The starting design is a 92-residue minibinder that lays two helices against a coactosin family protein from Streptomyces, mainly along a helical stretch of the target's surface.

Target sequence: MEISADVKDAYETVRRSDSSIRWATFVYSGNVLVLDQTGSDHEAFLARLPQDAPVFAYYRAEVPVADATRTRFAFITWVGSNTSPLKKGKIPVDKPAIKQIIKDFSADITTSDPAELAYERIQDKLSAASY

Starting binder sequence: DEDEDEDEEEDEEEREEEKIEEIADKRYRIQAGKIKKMIEIIEEFEERLESDSSSSGDGSEAKETIKILEKMLLPVVDIVFAFEKKMDEFQQ

The predicted pose of the binder on its target:
């Protein structure tokens, strides 16, 4: 598979401490993974999750750890419940190459349930990953 | 002596968990390789059917064959997602 350069650029934008961008979504365009959208609003993030296709995402959240608030990052794989077997099968084939670009994360979330991607649920998973 | 056995037991338990994670990762990658090969076959079949469709082929038979191939793919994909969920539990 090919991964567009804008995927790495968006990943680095979300990582930067001086950026207001909190998430980026990535989608297939043919056999190429491309940037879909960036944003800072959580409801706008949820709006990018279709029922019939996968979406990969990189998500920055503030989580309480001990006496402090920490910035932590999640790698998210959304799998729409109506995703075809062919599209669904590409996910495990392509995910290792994507993770060679998107390396810095504390939680790896895969779900078809939008309730699992509520902001508080993302925070819970990031807090549980306390290594 | 028993304290040392207790310490070794704790270290052995951590090593067992690491071994389980390694086995699950290896199985994930093996199954993902099988999925890749099956996808390549389906895509080649789709390309050949598309190039032949201009000659007079009936698209319904080709679409039916592709559906069968996708149904064969689905159980392998489901196994990989089950392995992935197991690996996520160990990373947590």
């Amino acid at each position: 598979m090919e991964i567009s350069a804008d995927v790495k650029d968006a990943y680095e934008t979300v990582r930067r401490s001086d950026s207001s961008i909190r998430w980026a979504t990535f989608v297939y365009s043919g056999n190429v993974l491309v940037l879909d959208q960036t944003g800072s609003d959580h409801e706008a993030f949820l709006a990018r999750l279709p029922q019939d296709a996968p979406v990969f995402a990189y998500y920055r959240a503030e989580v309480p750890v001990a006496d402090a608030t920490r910035t932590r990052f999640a790698f998210i794989t959304w799998v729409g419940s109506n995703t075809s077997p062919l599209k669904k099968g590409k996910i495990p084939v392509d995910k290792p190459a994507i993770k060679q670009i998107i390396k810095d994360f504390s939680a790896d979330i895969t779900t078809s349930d939008p309730a699992e991607l509520a902001y508080e649920r993302i925070q819970d998973k990031l807090s549980a990953a306390s290594y | 002596d028993e304290d040392e056995d207790e310490d070794e037991e704790e270290d052995e338990e951590e090593r067992e968990e690491e071994k389980i994670e390694e086995i699950a990762d290896k199985r994930y990658r093996i199954q993902a390789g099988k999925i890749k090969k099956m996808i390549e076959i389906i895509e080649e079949f789709e390309e050949r059917l598309e190039s032949d469709s201009s000659s007079s082929g009936d698209g319904s038979e080709a679409k039916e064959t592709i559906k069968i191939l996708e149904k064969m793919l689905l159980p392998v994909v489901d196994i990989v997602f089950a392995f992935e969920k197991k690996m996520d539990e160990f990373q947590q």

On the binder's first helix, Y28 rests on target P92 and hydrogen bonds to its backbone, I35 and K36 meet target V93, I39 covers target L86, G89 and K90, and E43 forms a salt bridge with that lysine. On the second helix, E70, L73 and L74 gather around target P85 and L86, V77 lies over target K88 and G89, V80 meets target P92, and F81 reaches target V79, K88, I91 and T110. Binder D78 and E84 pair with target K88 and K95, respectively.

All structures and outcomes here express a model's prediction of the interface, and none comes from an experiment. Each variant is built on and compared with the reference, the best design up to that point.

The first variant carries E8->P, in the binder's first helix, where the glutamate has no lasting contact with the target. The model finds it about as likely to bind as the starting design, which remains the reference. The proline makes no contact either. Proline tends to disrupt helices, but a disturbance this near the start of the chain probably does not reach the binding face.

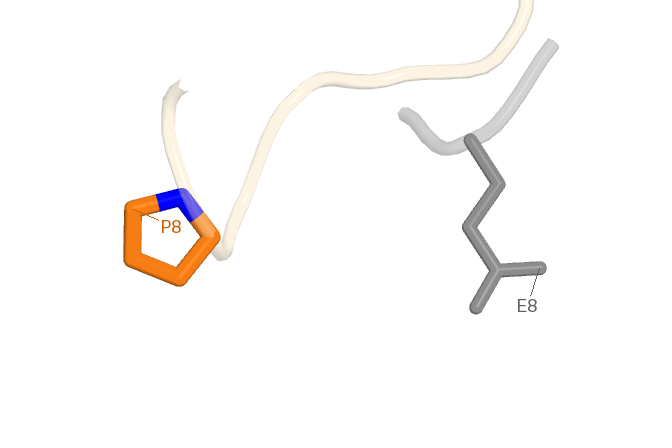
E8->P, with the old binder overlaid on the new pose and no target residue near enough to draw; close-ups show the old side chain in gray, the new in orange and target residues in blue. Here and below, any dashes link polar atoms that lie close in one sampled model; only those that persist from model to model count as bonds in the text.

The mutation D88->N alters a second-helix aspartate that sits close to another negative charge, target D108. By the model, this variant is more likely to bind, and it becomes the reference. The asparagine only grazes D108. Since an amide keeps roughly the shape of aspartate without its charge, the gain plausibly comes from relieving repulsion.

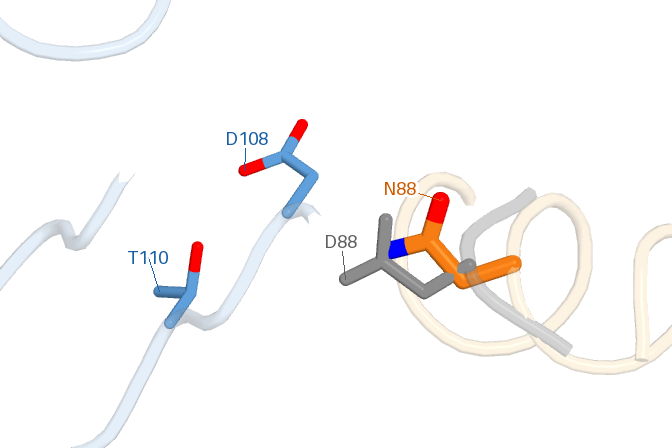
D88->N beside target D108 and T110.

The next variant combines I39->T, E46->W and E84->Q. In the reference, I39 covers target L86, G89 and K90, E46 brushes target L86, and E84 pairs with target K95 while lying near target D108. Predicted binding becomes far less likely, and the mutations are dropped. The model cannot place this binder with confidence, so its new contacts are unknown. A more polar core, a bulky indole and the loss of a charge pair could each be responsible.

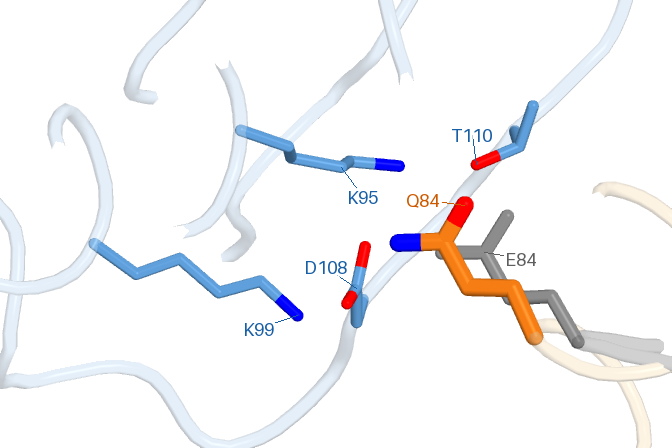
E84->Q with target K95, K99, D108 and T110.

D1->S replaces the binder's first residue, which lies in a loop and does not engage the target. The modelled likelihood of binding is essentially unchanged, so the reference stands. Serine also stays clear of the target, suggesting that the charge of this terminal side chain matters little.

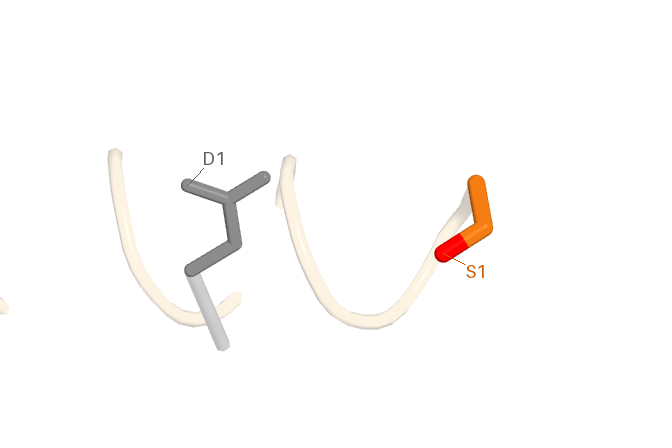
D1->S, with the old binder overlaid on the new pose and no target residue within drawing range.

In L74->F, an aromatic ring takes the place of a second-helix leucine that rests against target P85. The model judges the variant much less likely to bind, and leucine stays. No reliable pose emerges. Both residues are hydrophobic, so the difficulty is probably shape: a larger, rigid ring may not fit where the helix passes the proline.

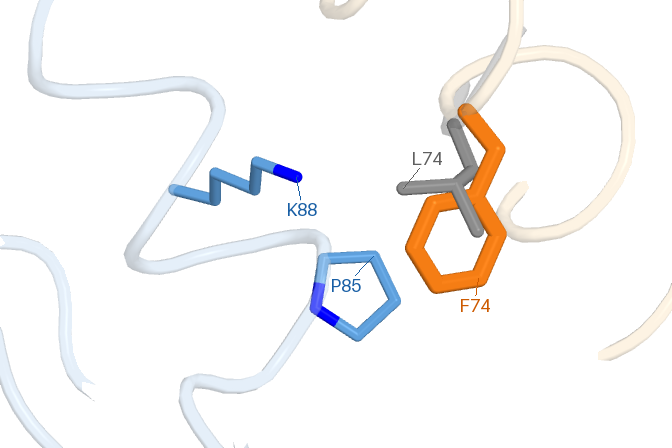
L74->F near target P85 and K88.

Another variant brings together Y28->L, I39->E and N88->L. The tyrosine hydrogen bonds to the backbone of target P92 and touches both P92 and P96, the isoleucine covers target L86, G89 and K90, and the asparagine skims target D108. This combination is far less likely to bind in the model's view and is set aside. Its placement on the target is uncertain. Burying a carboxylate against L86 and G89 would be costly, but the tyrosine's hydrogen bond is also removed and a nonpolar residue is put at the position near D108, so no single cause can be assigned.

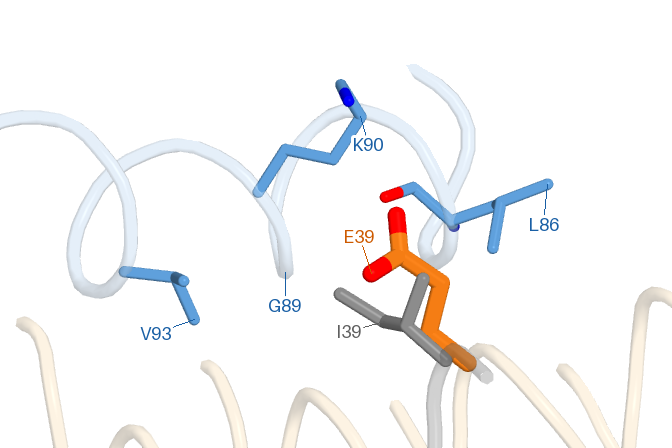
I39->E with target L86, G89, K90 and V93.

E70->N shortens and neutralizes a second-helix residue that lies against target P85. The prediction shifts toward less likely binding, and the reference keeps its glutamate. Asparagine makes only glancing contact with target P85 and L86, although binder L73 now meets P85. Glutamate's extra methylene may provide the reach needed to cover the proline, and it is also the better helix former.

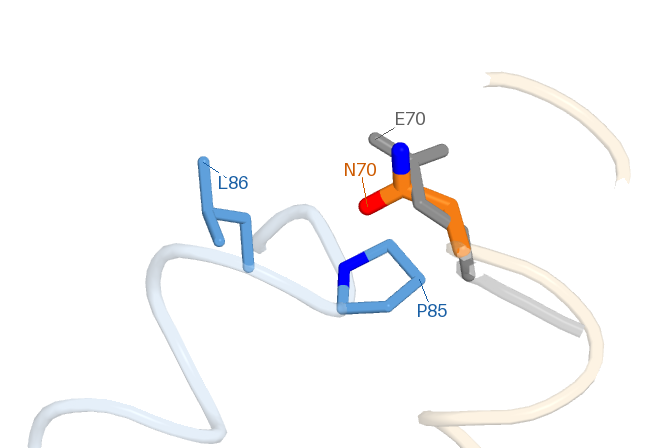
E70->N next to target P85 and L86.

E84->Y changes only the second-helix glutamate that forms a salt bridge with target K95 and lies near target D108. Binding is far less likely by the model, so the tyrosine is not retained. The complex has no dependable predicted arrangement. Tyrosine would remove any repulsion from D108, but it also gives up the charge pair and adds bulk. One reading is that the attraction to K95 is worth more than the nearby acid costs.

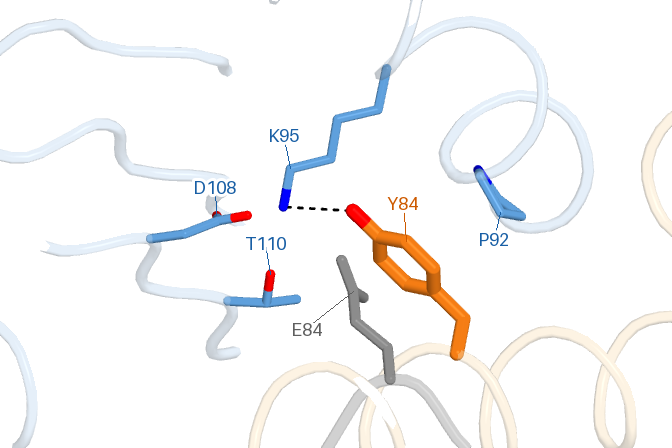
E84->Y among target P92, K95, D108 and T110.

On the first helix, K36->F replaces a lysine that leans on target V93. The model rates this variant less likely to bind, leaving the reference as it is. Phenylalanine touches the same valine, so the contacts do not explain the decline. Lysine may already offer enough nonpolar surface through its carbon chain while keeping a tip suited to water.

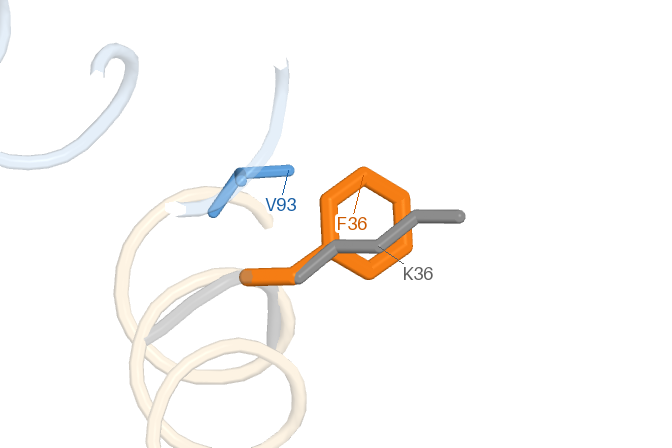
K36->F against target V93.

V76->Q puts a polar side chain at a second-helix position with no persistent target contact. The result is a design more likely to bind, by the model, and it takes over as the reference. Glutamine does not touch the target either, but binder L73 gains contact with target P85. The effect is presumably indirect, perhaps because glutamine suits a helix better than the beta-branched valine. The L73 contact cannot be a sufficient explanation, since it also appears with E70->N.

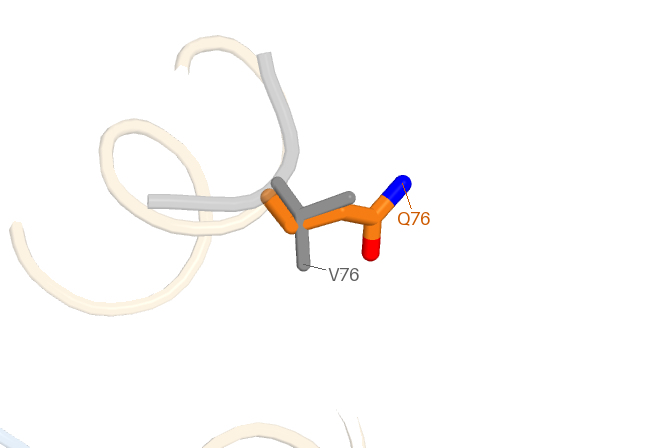
V76->Q, with no target residue close enough to be shown.

The mutations I42->M, D58->K and K67->R are then made together. I42, on the first helix, contacts target L86, whereas D58 and K67, on the second, have no regular partner on the target. The model considers binding much less likely, and none of the three is kept. None of the new side chains holds a contact, so position 42 loses its hold on L86. Elsewhere, binder E84 gains a salt bridge with target K99 and binder N88 a hydrogen bond with target D108, but these polar additions evidently do not compensate.

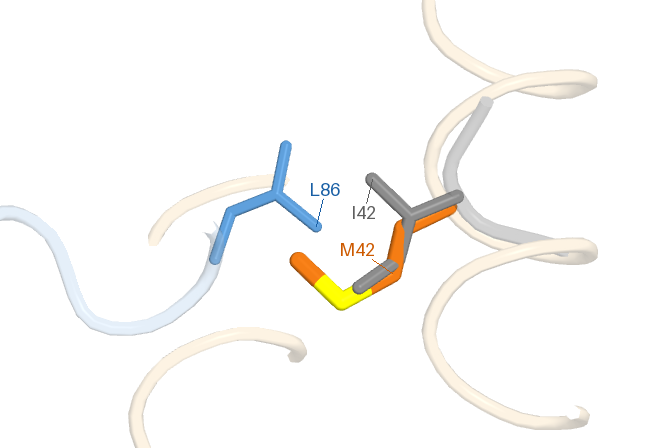
I42->M, as part of the triple mutation, near target L86.

Tested alone, I42->M exchanges the branched side chain touching target L86 for an unbranched, flexible one. This variant too is far less likely to bind according to the model, and isoleucine stays. The methionine does reach L86 here, so the mere presence of a contact does not account for the result. Isoleucine's compact shape may seat the leucine better or brace the binder's own helices. This mutation is enough to produce a large decline without D58->K or K67->R.

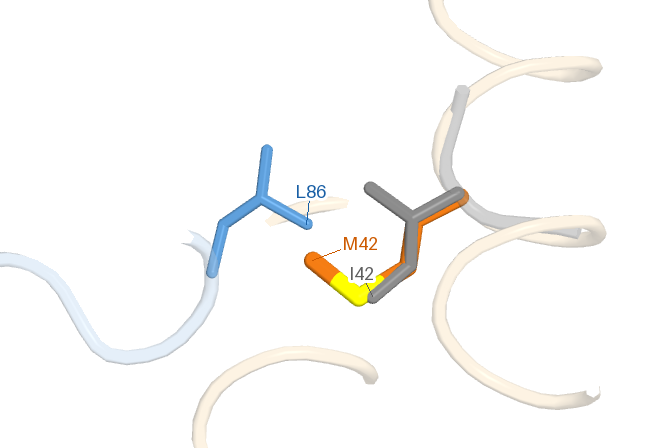
I42->M on its own, beside target L86.

A further variant joins A32->V and I39->V on the first helix with V80->A on the second. Beforehand, A32 just reaches target P92 and V93, I39 spans target L86, G89 and K90, and V80 sits on target P92. Modelled binding becomes more likely, and all three mutations pass into the new reference. V32 now nestles against P92 and V93, V39 keeps L86 and G89 but leaves K90, and A80 has no stable contact. Binder Y28 loses its hydrogen bond and its packing on target P92 and P96. Moving bulk from position 80 to position 32 may let the helices settle better around P92, although no mutation in the group is tested separately.

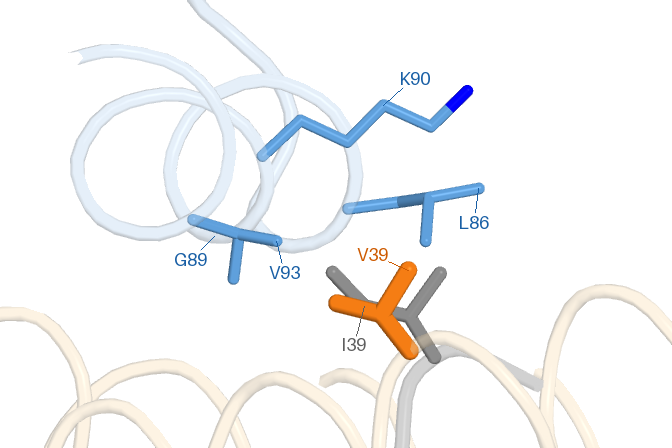
I39->V with target L86, G89, K90 and V93.

From this reference come V39->T, L73->Y and E84->A, which alter the valine over target L86 and G89, the leucine on target P85 and the glutamate paired with target K95. The model makes this variant far less likely to bind, and it is not carried forward. T39 retains only L86, Y73 spreads across P85, L86 and G89, and A84 is out of contact. Binder Y28 recovers its packing and hydrogen bond at target P92, and binder I35 meets target V93, but binder E43 loses its salt bridge with target K90. The added packing may be outweighed by the lost charge pairs, a hydroxyl in the nonpolar core or crowding by the new tyrosine.

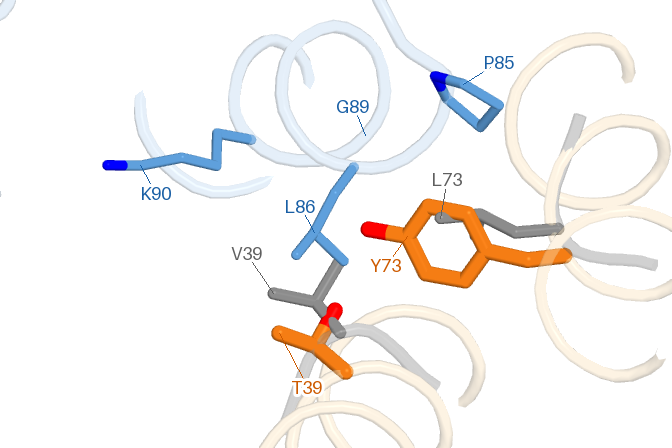
L73->Y and V39->T facing target P85, L86, G89 and K90.

L73->V, F90->L and Q91->K all fall on the binder's second helix, where L73 touches target P85 and the other two residues have no sustained target contact. Together they leave the design less likely to bind by the model, so the reference is unchanged. V73 still meets P85, and L90 and K91 stay off the target. Binder I35 gains target V93 and binder F81 gains target T110, while binder V77 loses target G89. That loss suggests a shift in how the helix is seated.

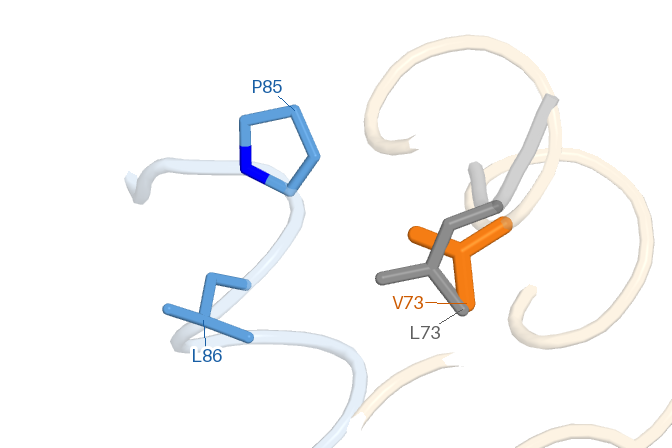
L73->V, as part of the triple mutation, by target P85 and L86.

L73->V is also made singly, shortening the side chain that rests on target P85. The predicted chance of binding falls sharply, and leucine is retained. Once more the valine touches P85 while binder V77 comes away from target G89, which ties that loss to position 73. Leucine's length and helix preference may keep the next turn close to the glycine. The decline is larger than in the triple mutation, so the other two changes may have softened it.

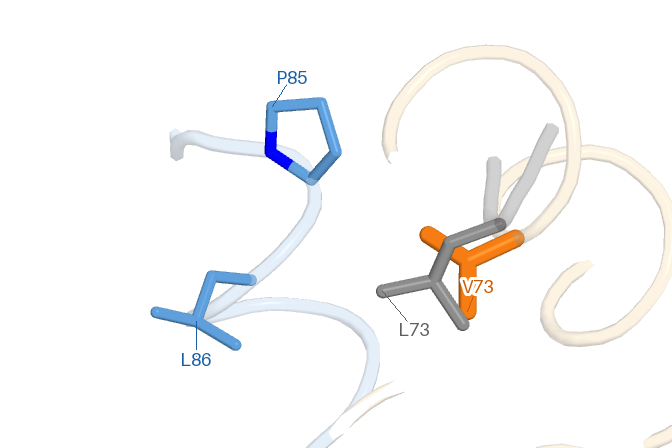
L73->V alone, with target P85 and L86.

Q91->K by itself adds a positive charge near the binder's C-terminus, where the glutamine has no steady partner on the target. The model sees binding as about equally likely, and the reference holds. The lysine makes no contact either. Any softening in the triple mutation may therefore involve F90->L, though that mutation is never isolated.

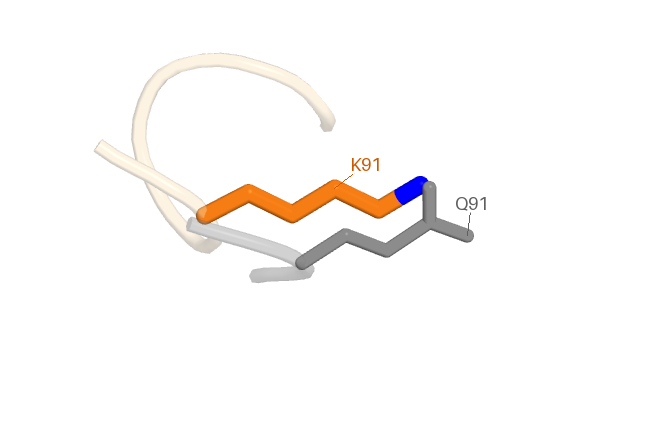
Q91->K, with no target residue near enough to appear.

The best design overall carries A32->V, I39->V, V76->Q, V80->A and D88->N. By the model it is far more likely to bind than the starting design, and its interface is predicted with confidence.

Final binder sequence: DEDEDEDEEEDEEEREEEKIEEIADKRYRIQVGKIKKMVEIIEEFEERLESDSSSSGDGSEAKETIKILEKMLLPQVDIAFAFEKKMNEFQQ

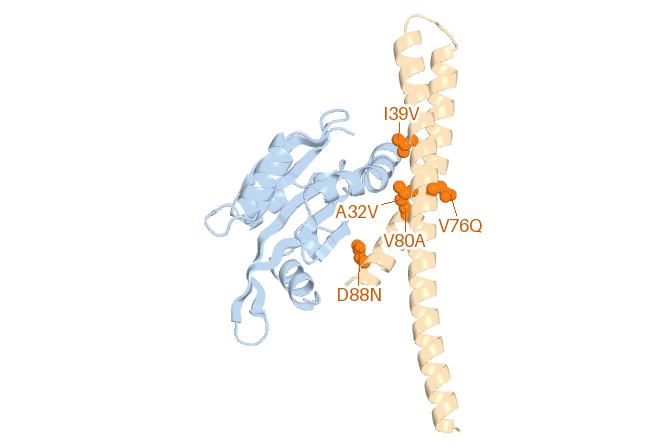
The whole final complex, with the target in pale blue, the binder in pale orange and side chains that differ from the start as orange spheres.

Against this target, the predictions favor closely fitted aliphatic side chains along the stretch from P85 to V93. Target P85 is covered by binder E70, L73 and L74, and target L86 by binder V39 and I42. Target G89, which has no side chain, lets binder I35, V39 and V77 come close. Binder V32 meets target P92 and V93, with K36 also on V93, while binder F81 rests on target I91. Shape appears to matter as much as hydrophobicity: the model prefers leucine to valine at 73, leucine to phenylalanine at 74, isoleucine to methionine at 42, lysine to phenylalanine at 36 and glutamate to asparagine at 70.

Around this core, the predictions favor acids at binder positions 43 and 84 to pair with target K90 and K95, a neutral amide at 88 near target D108, and glutamine over valine at the noncontacting position 76. Every variant that replaces E84 or makes position 39 polar is much less likely to bind by the model, although the evidence at 39 comes only from combined mutations. These changes are best avoided, as is putting aromatic rings in place of the fitted side chains, while the substitutions tried singly near the binder's ends, at 1, 8 and 91, make little predicted difference.